# Nanobody recognition of Q9P4D8

The target was the protein with UniProt accession Q9P4D8, or possibly one domain of it.

Target sequence: MDFMKPETVLDLGNIRDALVRMEDTIIFNFIERSQFYASPSVYKVNQFPIPNFDGSFLDWLLSQHERIHSQVRRYDAPDEVPFFPNVLEKTFLPKINYPSVLASYADEINVNKEILKIYTSEIVPGIAAGSGEQEDNLGSCAMADIECLQSLSRRIHFGRFVAEAKFISEGDKIVDLIKKRDVEGIEALITNAEVEKRILDRLLEKGRAYGTDPTLKFTQHIQSKVKPEVIVKIYKDFVIPLTKKVEVDYLLRRLEDEEDDDATQKSGGYVDRFLSSGLY

Starting nanobody, numbered sequentially along the chain: QVQLVESGGGLVQAGGSLRLSCAASGRTFRSYAMAWFRRAPGKEREFVAYIYSSGGRTEYTDSVKGRFTISRDHAKNTVSLQMNSLRPEDTAVYYCAKDWGFEETYFDHWGQGTRVTVSA

Predicted complex (target, then binder):
Amino acid sequence: MDFMKPETVLDLGNIRDALVRMEDTIIFNFIERSQFYASPSVYKVNQFPIPNFDGSFLDWLLSQHERIHSQVRRYDAPDEVPFFPNVLEKTFLPKINYPSVLASYADEINVNKEILKIYTSEIVPGIAAGSGEQEDNLGSCAMADIECLQSLSRRIHFGRFVAEAKFISEGDKIVDLIKKRDVEGIEALITNAEVEKRILDRLLEKGRAYGTDPTLKFTQHIQSKVKPEVIVKIYKDFVIPLTKKVEVDYLLRRLEDEEDDDATQKSGGYVDRFLSSGLY
Amino acid sequence: QVQLVESGGGLVQAGGSLRLSCAASGRTFRSYAMAWFRRAPGKEREFVAYIYSSGGRTEYTDSVKGRFTISRDHAKNTVSLQMNSLRPEDTAVYYCAKDWGFEETYFDHWGQGTRVTVSA
């Protein structure tokens, strides 16, 4: 998939390959995070005296990562969605003019606050090595959390590309549903229960394979403590539903973009849009 | 709504060639990956060939590799199967199918099929 070539981005095979690779990344990141205790102090607002910041240790660390990464064009890429849009800064690097593939409002479709809430309240307790604190590893724990959150965000918000491809393919039918504001009809159109079951079955197989694959044993000291069924449950209860929410929210607004003549207005990416909106 | 119509089937002698075509209706042909399946008499439908929506990537079942070539033409909204070095075992009804599943493979639309008979 090459974001400089729009025809490669909405290709069904390229979308599926990207989603399958993001799945592998999420499983690996869960395995890495599973080495640490739940460590609730990492997520507790104002647990640590961080200068000029009101939030958790994780909130601070992730926001600093995003601020730095924005300066090297990370959030100019169409598939990157920030948790903290207000901390993004202009890039030091020459601007990349990505062709417009998504609707002009695509960067407003952002469920990262929900992802962060679900991650800290539901996912961490399900994958952590145990309850309690691991005070000598707080930084390493939070770094593992960042990898989990960023891979979850990318996978879920990739629903915007899936939604655009479905809009193009199911055009007239989706248009009628949008005009009627038929949320349930749109959700039914984008949903296939057999596909969802096959995704969950694949995750179960991968979760088992990661526990037994000799080529993945380079990090055997971090051998997975996460049961494959936990990974499947996280996808079923959170990843799939949030992806569908992203798809529905994207589709409901899709006719707004039909009034815009110039798709090139999206060429600046996330950072330029946030700078133009005055959010910085 | 997508409609798929196959053509190009017929009777051919072993070692011969045929070219099947699948015409797809609708404005969205280039968004779909497409496949050919076949069903021999008394057997279940089996996978033959797959082409990604961009047309740059293809996959084949082992028994047809090197003999069959799948291709697509976005301007004509068609998918083709060039079948060379035909064998009697290739005798089947050939079906064109559309892959809907972005997160996993799922063929949601099928053509009516075109009959290929390969005589000894």
């Amino acid at each position: 998939m090459d974001f400089m070539k729009p025809e490669t981005v909405l290709d069904l095979g390229n979308i599926r390959d990207a989603l399958v690779r993001m799945e592998d990344t999420i499983i690996f990141n869960f395995i890495e995070r599973s080495q640490f205790y739940a460590s609730p102090s990492v997520y507790k607002v104002n647990q640590f005296p961080i200068p000029n910041f009101d939030g958790s240790f994780l909130d601070w660390l992730l926001s600093q990562h995003e601020r730095i990464h924005s300066q090297v064009r990370r959030y100019d890429a169409p598939d990157e969605v920030p948790f903290f849009p207000n901390v993004l800064e202009k890039t030091f690097l020459p601007k990349i003019n990505y062709p417009s593939v998504l609707a002009s409002y695509a960067d407003e479709i952002n469920v990262n606050k929900e992802i962060l809430k679900i991650y800290t309240s539901e996912i961490v307790p399900g994958i952590a090595a145990g309850s309690g604190e691991q005070e000598d590893n707080l930084g390493s724990c939070a770094m593992a959390d960042i990898e989990c959150l960023q891979s979850l965000s990318r996978r879920i918000h990739f629903g915007r590309f899936v939604a655009e491809a479905k809009f193009i393919s199911e055009g007239d039918k989706i248009v009628d549903l949008i005009k009627k504001r038929d949320v349930e009809g749109i959700e039914a159109l984008i949903t296939n229960a057999e596909v969802e079951k096959r995704i969950l079955d694949r995750l179960l197989e991968k979760g088992r394979a990661y526990g037994t694959d000799p080529t993945l044993k380079f990090t055997q000291h971090i051998q997975s403590k996460v049961k494959p069924e936990v990974i499947v449950k996280i996808y079923k209860d959170f990843v799939i539903p949030l992806t569908k929410k992203v798809e529905v929210d994207y589709l409901l607004r899709r006719l707004e973009d039909e009034e815009d003549d110039d798709a090139t207005q999206k060429s600046g990416g996330y950072v330029d849009r946030f700078l133009s909106s005055g959010l910085y | 709504q997508v409609q798929l119509v196959e053509s190009g089937g017929g009777l051919v002698q072993a070692g011969g060639s045929l070219r099947l075509s699948c015409a797809a209706s609708g404005r969205t042909f280039r968004s779909y990956a497409m496949a050919w399946f076949r069903r021999a008499p008394g057997k279940e439908r089996e996978f033959v060939a797959y082409i990604y929506s961009s047309g740059g990537r293809t996959e084949y079942t082992d028994s047809v590799k090197g003999r069959f070539t799948i291709s697509r033409d976005h301007a004509k909204n068609t998918v083709s199967l060039q079948m060379n070095s035909l064998r009697p075992e290739d005798t089947a009804v050939y079906y064109c199918a559309k892959d809907w599943g972005f997160e996993e493979t799922y063929f949601d639309h099928w053509g009516q099929g075109t009959r290929v008979t390969v005589s000894a």

All structures and binding effects described here were predicted, not measured.

## Round 1: Positions 53 and 103

Mutating the binder's Ser53 to Tyr in CDR2 and Glu103 to Trp in CDR3 left the modelled interface equally poor. Neither design could be placed reliably on the target, so no contacts could be compared. The starting nanobody remained the reference, the best design so far.

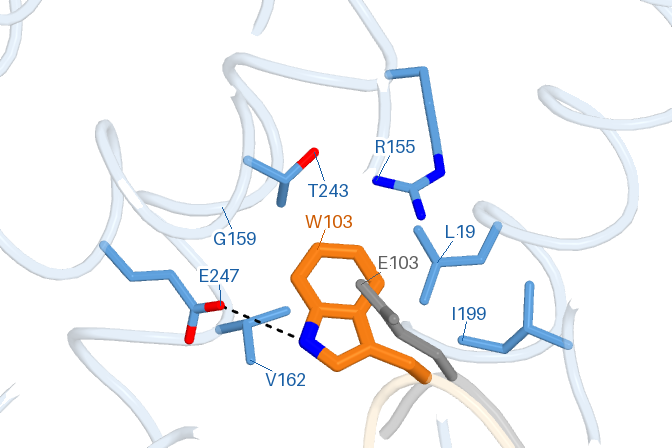
Glu103 to Trp, with the old side chain gray, the new one orange, and target residues including Leu19, Val162 and Glu247 blue. Each close-up shows one of several predicted models, with close polar atoms joined by dashes; the text counts only contacts that most of the models share.

## Round 2: Positions 27 and 33

With Arg27 to Phe and Ala33 to Gly, both in CDR1, the modelled interface improved greatly. A defined binding pose emerged, although neither new residue touched the target consistently. The effect may have been indirect, perhaps through loop shape, and could not be assigned to either mutation. Both entered the reference.

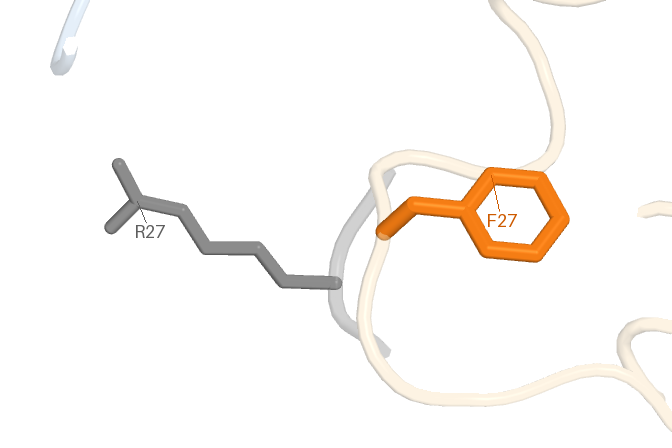
Arg27 to Phe, with the old binder superimposed on the new pose and no target residue close enough to draw.

## Round 3: Positions 33 and 109

Gly33 to Ala, paired with His109 to Tyr in CDR3, made little difference to the modelled interaction. Neither position had a lasting target contact before or after, and the reference was retained.

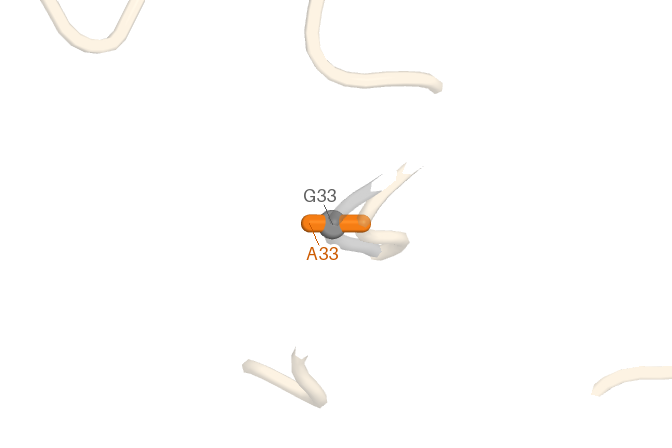
Gly33 to Ala, with no target residue near enough to show.

## Round 4: Positions 33 and 56

When Gly33 to Ala came with Gly56 to Ser in CDR2, the modelled interaction got stronger, giving a new reference. Ala33 only grazed target Leu12, and position 56 still made no consistent contact.

The larger changes lay elsewhere. The binder's Tyr50 and Gly101 backbone gained hydrogen bonds to target Arg16, and its Tyr52 settled against target Leu12. Meanwhile, binder Trp100 lost a backbone hydrogen bond to target Lys166, and binder Phe102 left target Val162 and Ile190. Better engagement of Arg16 may have outweighed these losses.

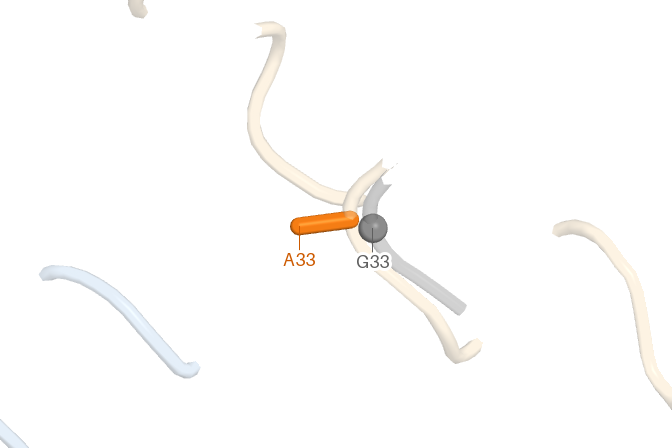
Gly33 to Ala, with no target residue within drawing range.

## Round 5: Position 30

Arg30 to Ile in CDR1 weakened the modelled interaction and was discarded. Neither side chain contacted the target steadily, suggesting an indirect cost. Binder Ser31 and Tyr52 lost their packing against target Ser169 and Leu12, respectively, and binder Thr105 lost its hydrogen bond to target Arg16. New contacts from binder Tyr32 to target Leu12 and binder Ser53 to target Asp11 apparently did not compensate.

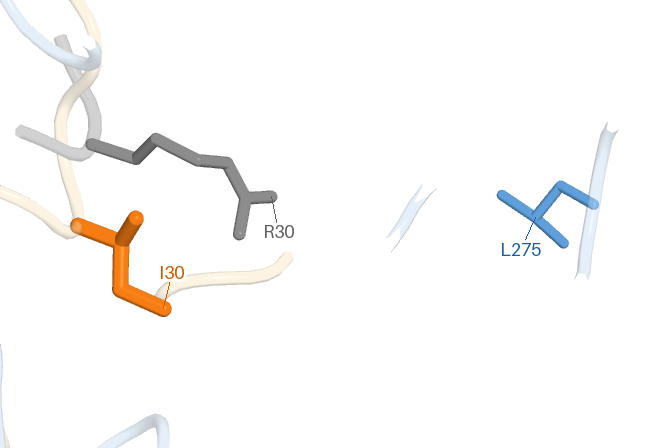
Arg30 to Ile, shown with target Leu275.

## Round 6: Positions 28, 56 and 109

After Thr28 to Lys, Ser56 to Gly and His109 to Tyr, the modelled interface was about as good as before, and the reference stood. In CDR1, Thr28 had only brushed target Ser169. The longer lysine packed against it and hydrogen-bonded to the target backbone at Ile168 and Gly278, while binder Arg30 met target Leu279. Positions 56 and 109 remained unengaged, and binder Tyr52 lost its packing against target Leu12, possibly offsetting the gains.

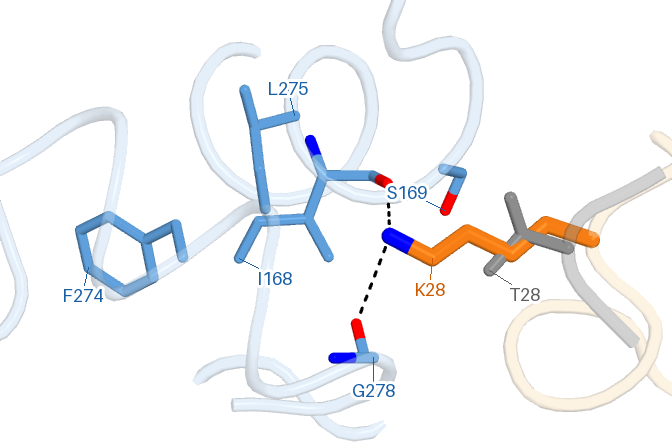
Thr28 to Lys, with target Ile168, Ser169 and Gly278.

## Round 7: Positions 33, 54 and 109

Ala33 to Gly, Ser54 to Arg and His109 to Tyr left the modelled interaction essentially unchanged, and none was kept. In CDR2, Arg54 rested against target Asp11, which serine had scarcely reached, but formed no salt bridge despite the opposite charges. Gly33 gave up the faint contact with target Leu12, and Tyr109 found no steady partner.

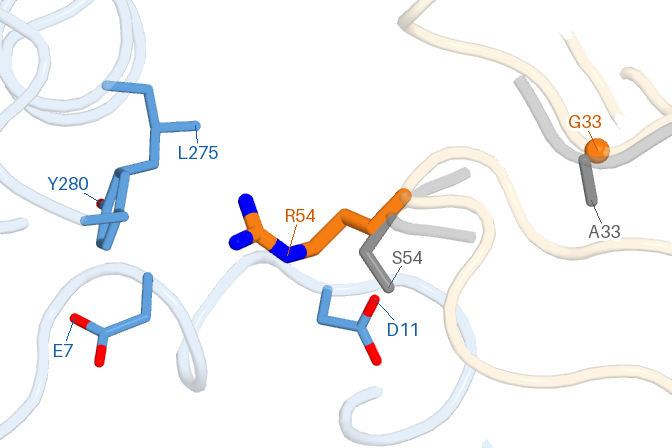
Ser54 to Arg and Ala33 to Gly, with target Glu7, Asp11, Leu275 and Tyr280.

## Round 8: Positions 33 and 54

On their own, Ala33 to Gly and Ser54 to Arg produced no appreciable change in modelled strength, so the reference stayed. This time Arg54 packed against and hydrogen-bonded to target Tyr280, which binder Arg30 and Ser31 also engaged. Gly33 still skimmed target Leu12, but binder Tyr52 no longer packed there. The arginine's change of partner suggested that it had no strongly preferred site.

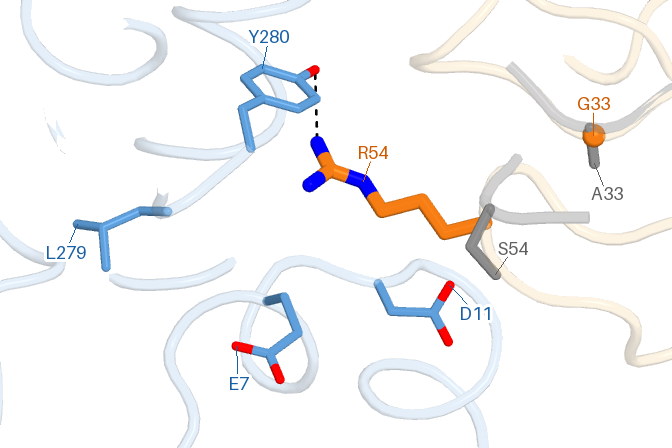
Ser54 to Arg and Ala33 to Gly, with target Glu7, Asp11, Leu279 and Tyr280.

## Round 9: Positions 28 and 54

Combining Thr28 to Lys with Ser54 to Arg improved the modelled interface slightly, and both were carried forward. Two marginal contacts became fuller ones: Lys28 lay against target Ser169 and hydrogen-bonded to the backbone of target Ile168, while Arg54 packed against target Asp11. Longer reach plausibly helped, although neither mutation had brought a gain in its earlier combinations.

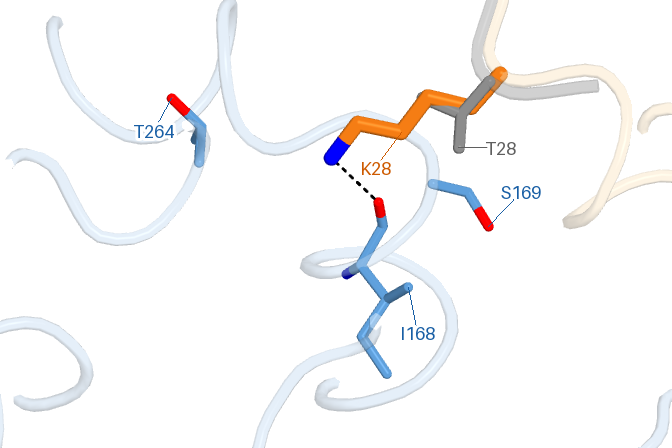
Thr28 to Lys, with target Ile168, Ser169 and Thr264.

## Round 10: Positions 33 and 104

With Ala33 to Gly and Glu104 to Asp, the modelled interaction held roughly level, and the pair was set aside. In CDR3, Glu104 had packed against target Arg198 and formed a salt bridge with target Arg202. The shorter aspartate kept both contacts, adding a salt bridge to Arg198 and a backbone hydrogen bond to target Arg16. Gly33 lost touch with target Leu12, while binder Arg30 and Arg54 gained hydrogen bonds to the target backbone. The contacts did not explain the lack of improvement.

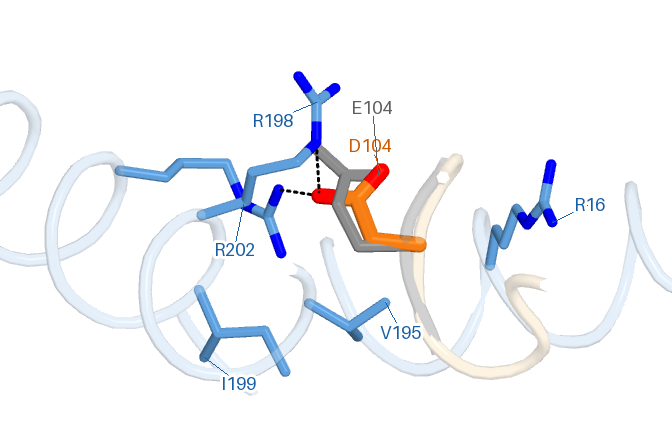
Glu104 to Asp, with target Arg16, Arg198 and Arg202.

## Round 11: Positions 33, 56 and 104

Ala33 to Gly, Ser56 to Gly and Glu104 to Asp made the modelled interaction slightly stronger, and all three joined the reference. Asp104 again engaged target Arg16, Arg198 and Arg202, and Gly33 kept a light contact with target Leu12. Only Gly56 distinguished this design from that of round 10. It had no steady target contact and had accompanied no gain in round 6, so any benefit was probably indirect and dependent on context.

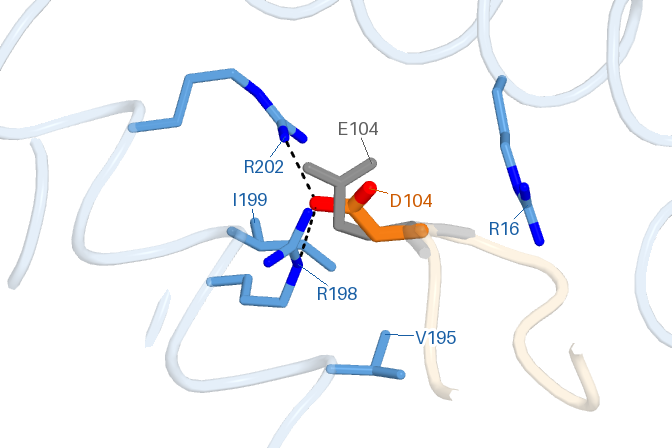
Glu104 to Asp among target Arg16, Val195, Arg198, Ile199 and Arg202.

## Round 12: Position 28

Lys28 to Leu had little net effect on the modelled interface and was not adopted. Leucine, lacking a side-chain donor, lost the hydrogen bond to target Ile168 and only grazed that residue and Ser169. Binder Asp104 also stopped packing against target Arg198. New packing by binder Arg30 and Arg54 around target Phe274 may have compensated.

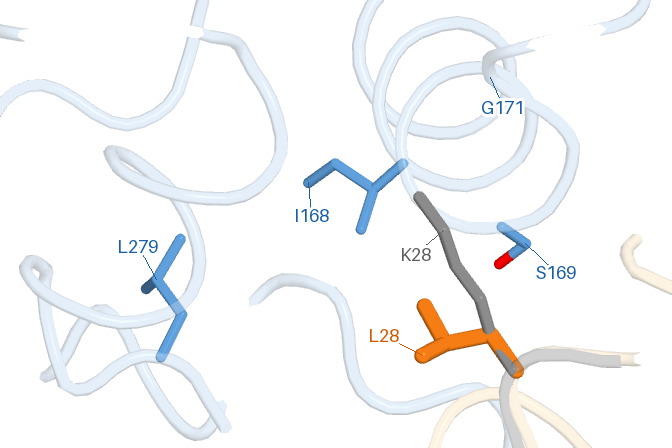
Lys28 to Leu, with target Ile168, Ser169, Gly171 and Leu279.

## Round 13: Positions 33, 54 and 104

On reverting Gly33 to Ala, Arg54 to Ser and Asp104 to Glu, the modelled interface deteriorated, so the reference was kept. Position 33 still brushed target Leu12, but Ser54 hardly reached target Asp11. Glu104 retained the salt bridge to target Arg202 while losing the one to Arg198 and the backbone hydrogen bond to target Arg16. The losses at 54 and 104 offered a plausible explanation, though their shares could not be separated.

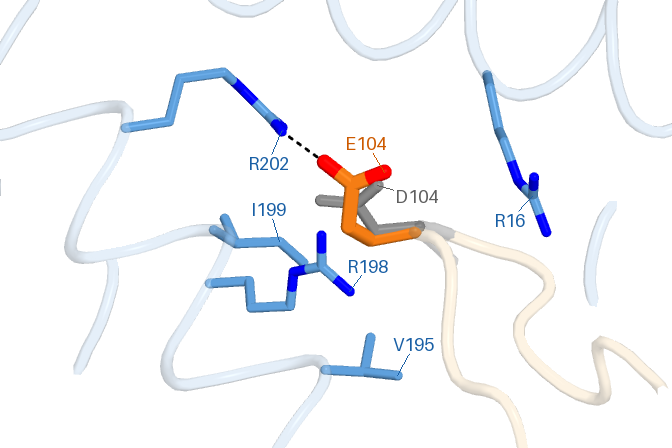
Asp104 to Glu, with target Arg16, Arg198 and Arg202.

## Round 14: Position 104

Changing Asp104 to Ile left the modelled interaction about as strong, and the reference remained. Isoleucine gave up both salt bridges and the backbone hydrogen bond but packed against target Val195, Arg198 and Ile199. Binder Trp100 and Glu103 also closed on Val195, while binder Tyr32 and Phe102 lost hydrogen bonds to target Ser169 and Arg16, respectively. Nonpolar packing apparently could replace charge pairing along this target helix.

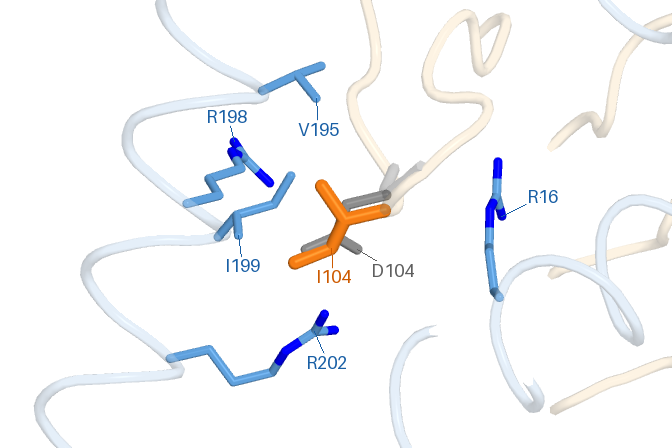
Asp104 to Ile, with target Val195, Arg198, Ile199 and Arg202.

## Round 15: Positions 31, 54 and 104

Ser31 to Met, Arg54 to Ser and Asp104 to Glu weakened the modelled interaction slightly and were dropped. In CDR1, methionine kept serine's contact with target Ser169 and extended to Ile168 and Leu275. Position 54 exchanged target Asp11 for Tyr280, and Glu104 again lacked the salt bridge to target Arg198 and the hydrogen bond to target Arg16. The wider packing seemingly fell short of covering those losses.

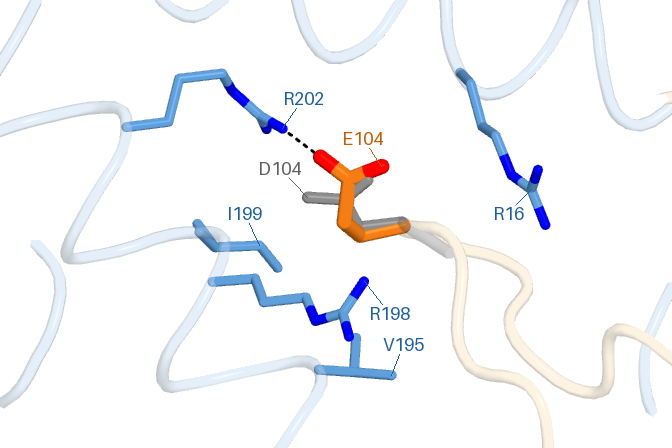
Asp104 to Glu among target Arg16, Val195, Arg198, Ile199 and Arg202.

## The final design

The best design was that of round 11, carrying Arg27 to Phe, Thr28 to Lys, Ala33 to Gly, Ser54 to Arg and Glu104 to Asp. Its modelled interface was far better than the starting one, though predicted with only moderate confidence.

Final sequence: QVQLVESGGGLVQAGGSLRLSCAASGFKFRSYGMAWFRRAPGKEREFVAYIYSRGGRTEYTDSVKGRFTISRDHAKNTVSLQMNSLRPEDTAVYYCAKDWGFEDTYFDHWGQGTRVTVSA

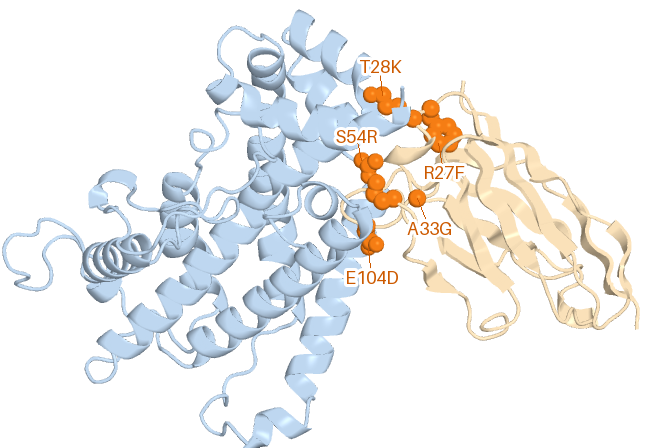
The final complex, with the target pale blue, the binder pale orange and side chains that differ from the start as orange spheres.

## What the predictions favor

The predictions favored an acidic, aromatic CDR3 against the target's helices. Target Arg16 was the hub, forming a salt bridge with binder Asp99 and hydrogen bonds with binder Tyr50, Thr105 and the CDR3 backbone. Binder Glu103 paired with target Lys166, and binder Asp104 with target Arg198 and Arg202. The binder's Tyr52 and Phe102 covered target Leu12, while its Trp100 and Tyr106 lay against target Asn192. Most of these roles were inferred from contacts and not tested by mutation.

Among the mutated binder positions, Phe27 and Gly33 together accompanied the largest gain, though 33 also accepted alanine. Long, basic side chains at 28 and 54 helped modestly as a pair, and leucine served about as well at 28. Position 104 accommodated either a short acid or a branched hydrophobic residue. The predictions argued against isoleucine at 30 and against restoring Ser54 and Glu104 together. Every variant with a weaker modelled interaction had lost a hydrogen bond to target Arg16, suggesting that this network is worth preserving unless new packing makes up for the loss.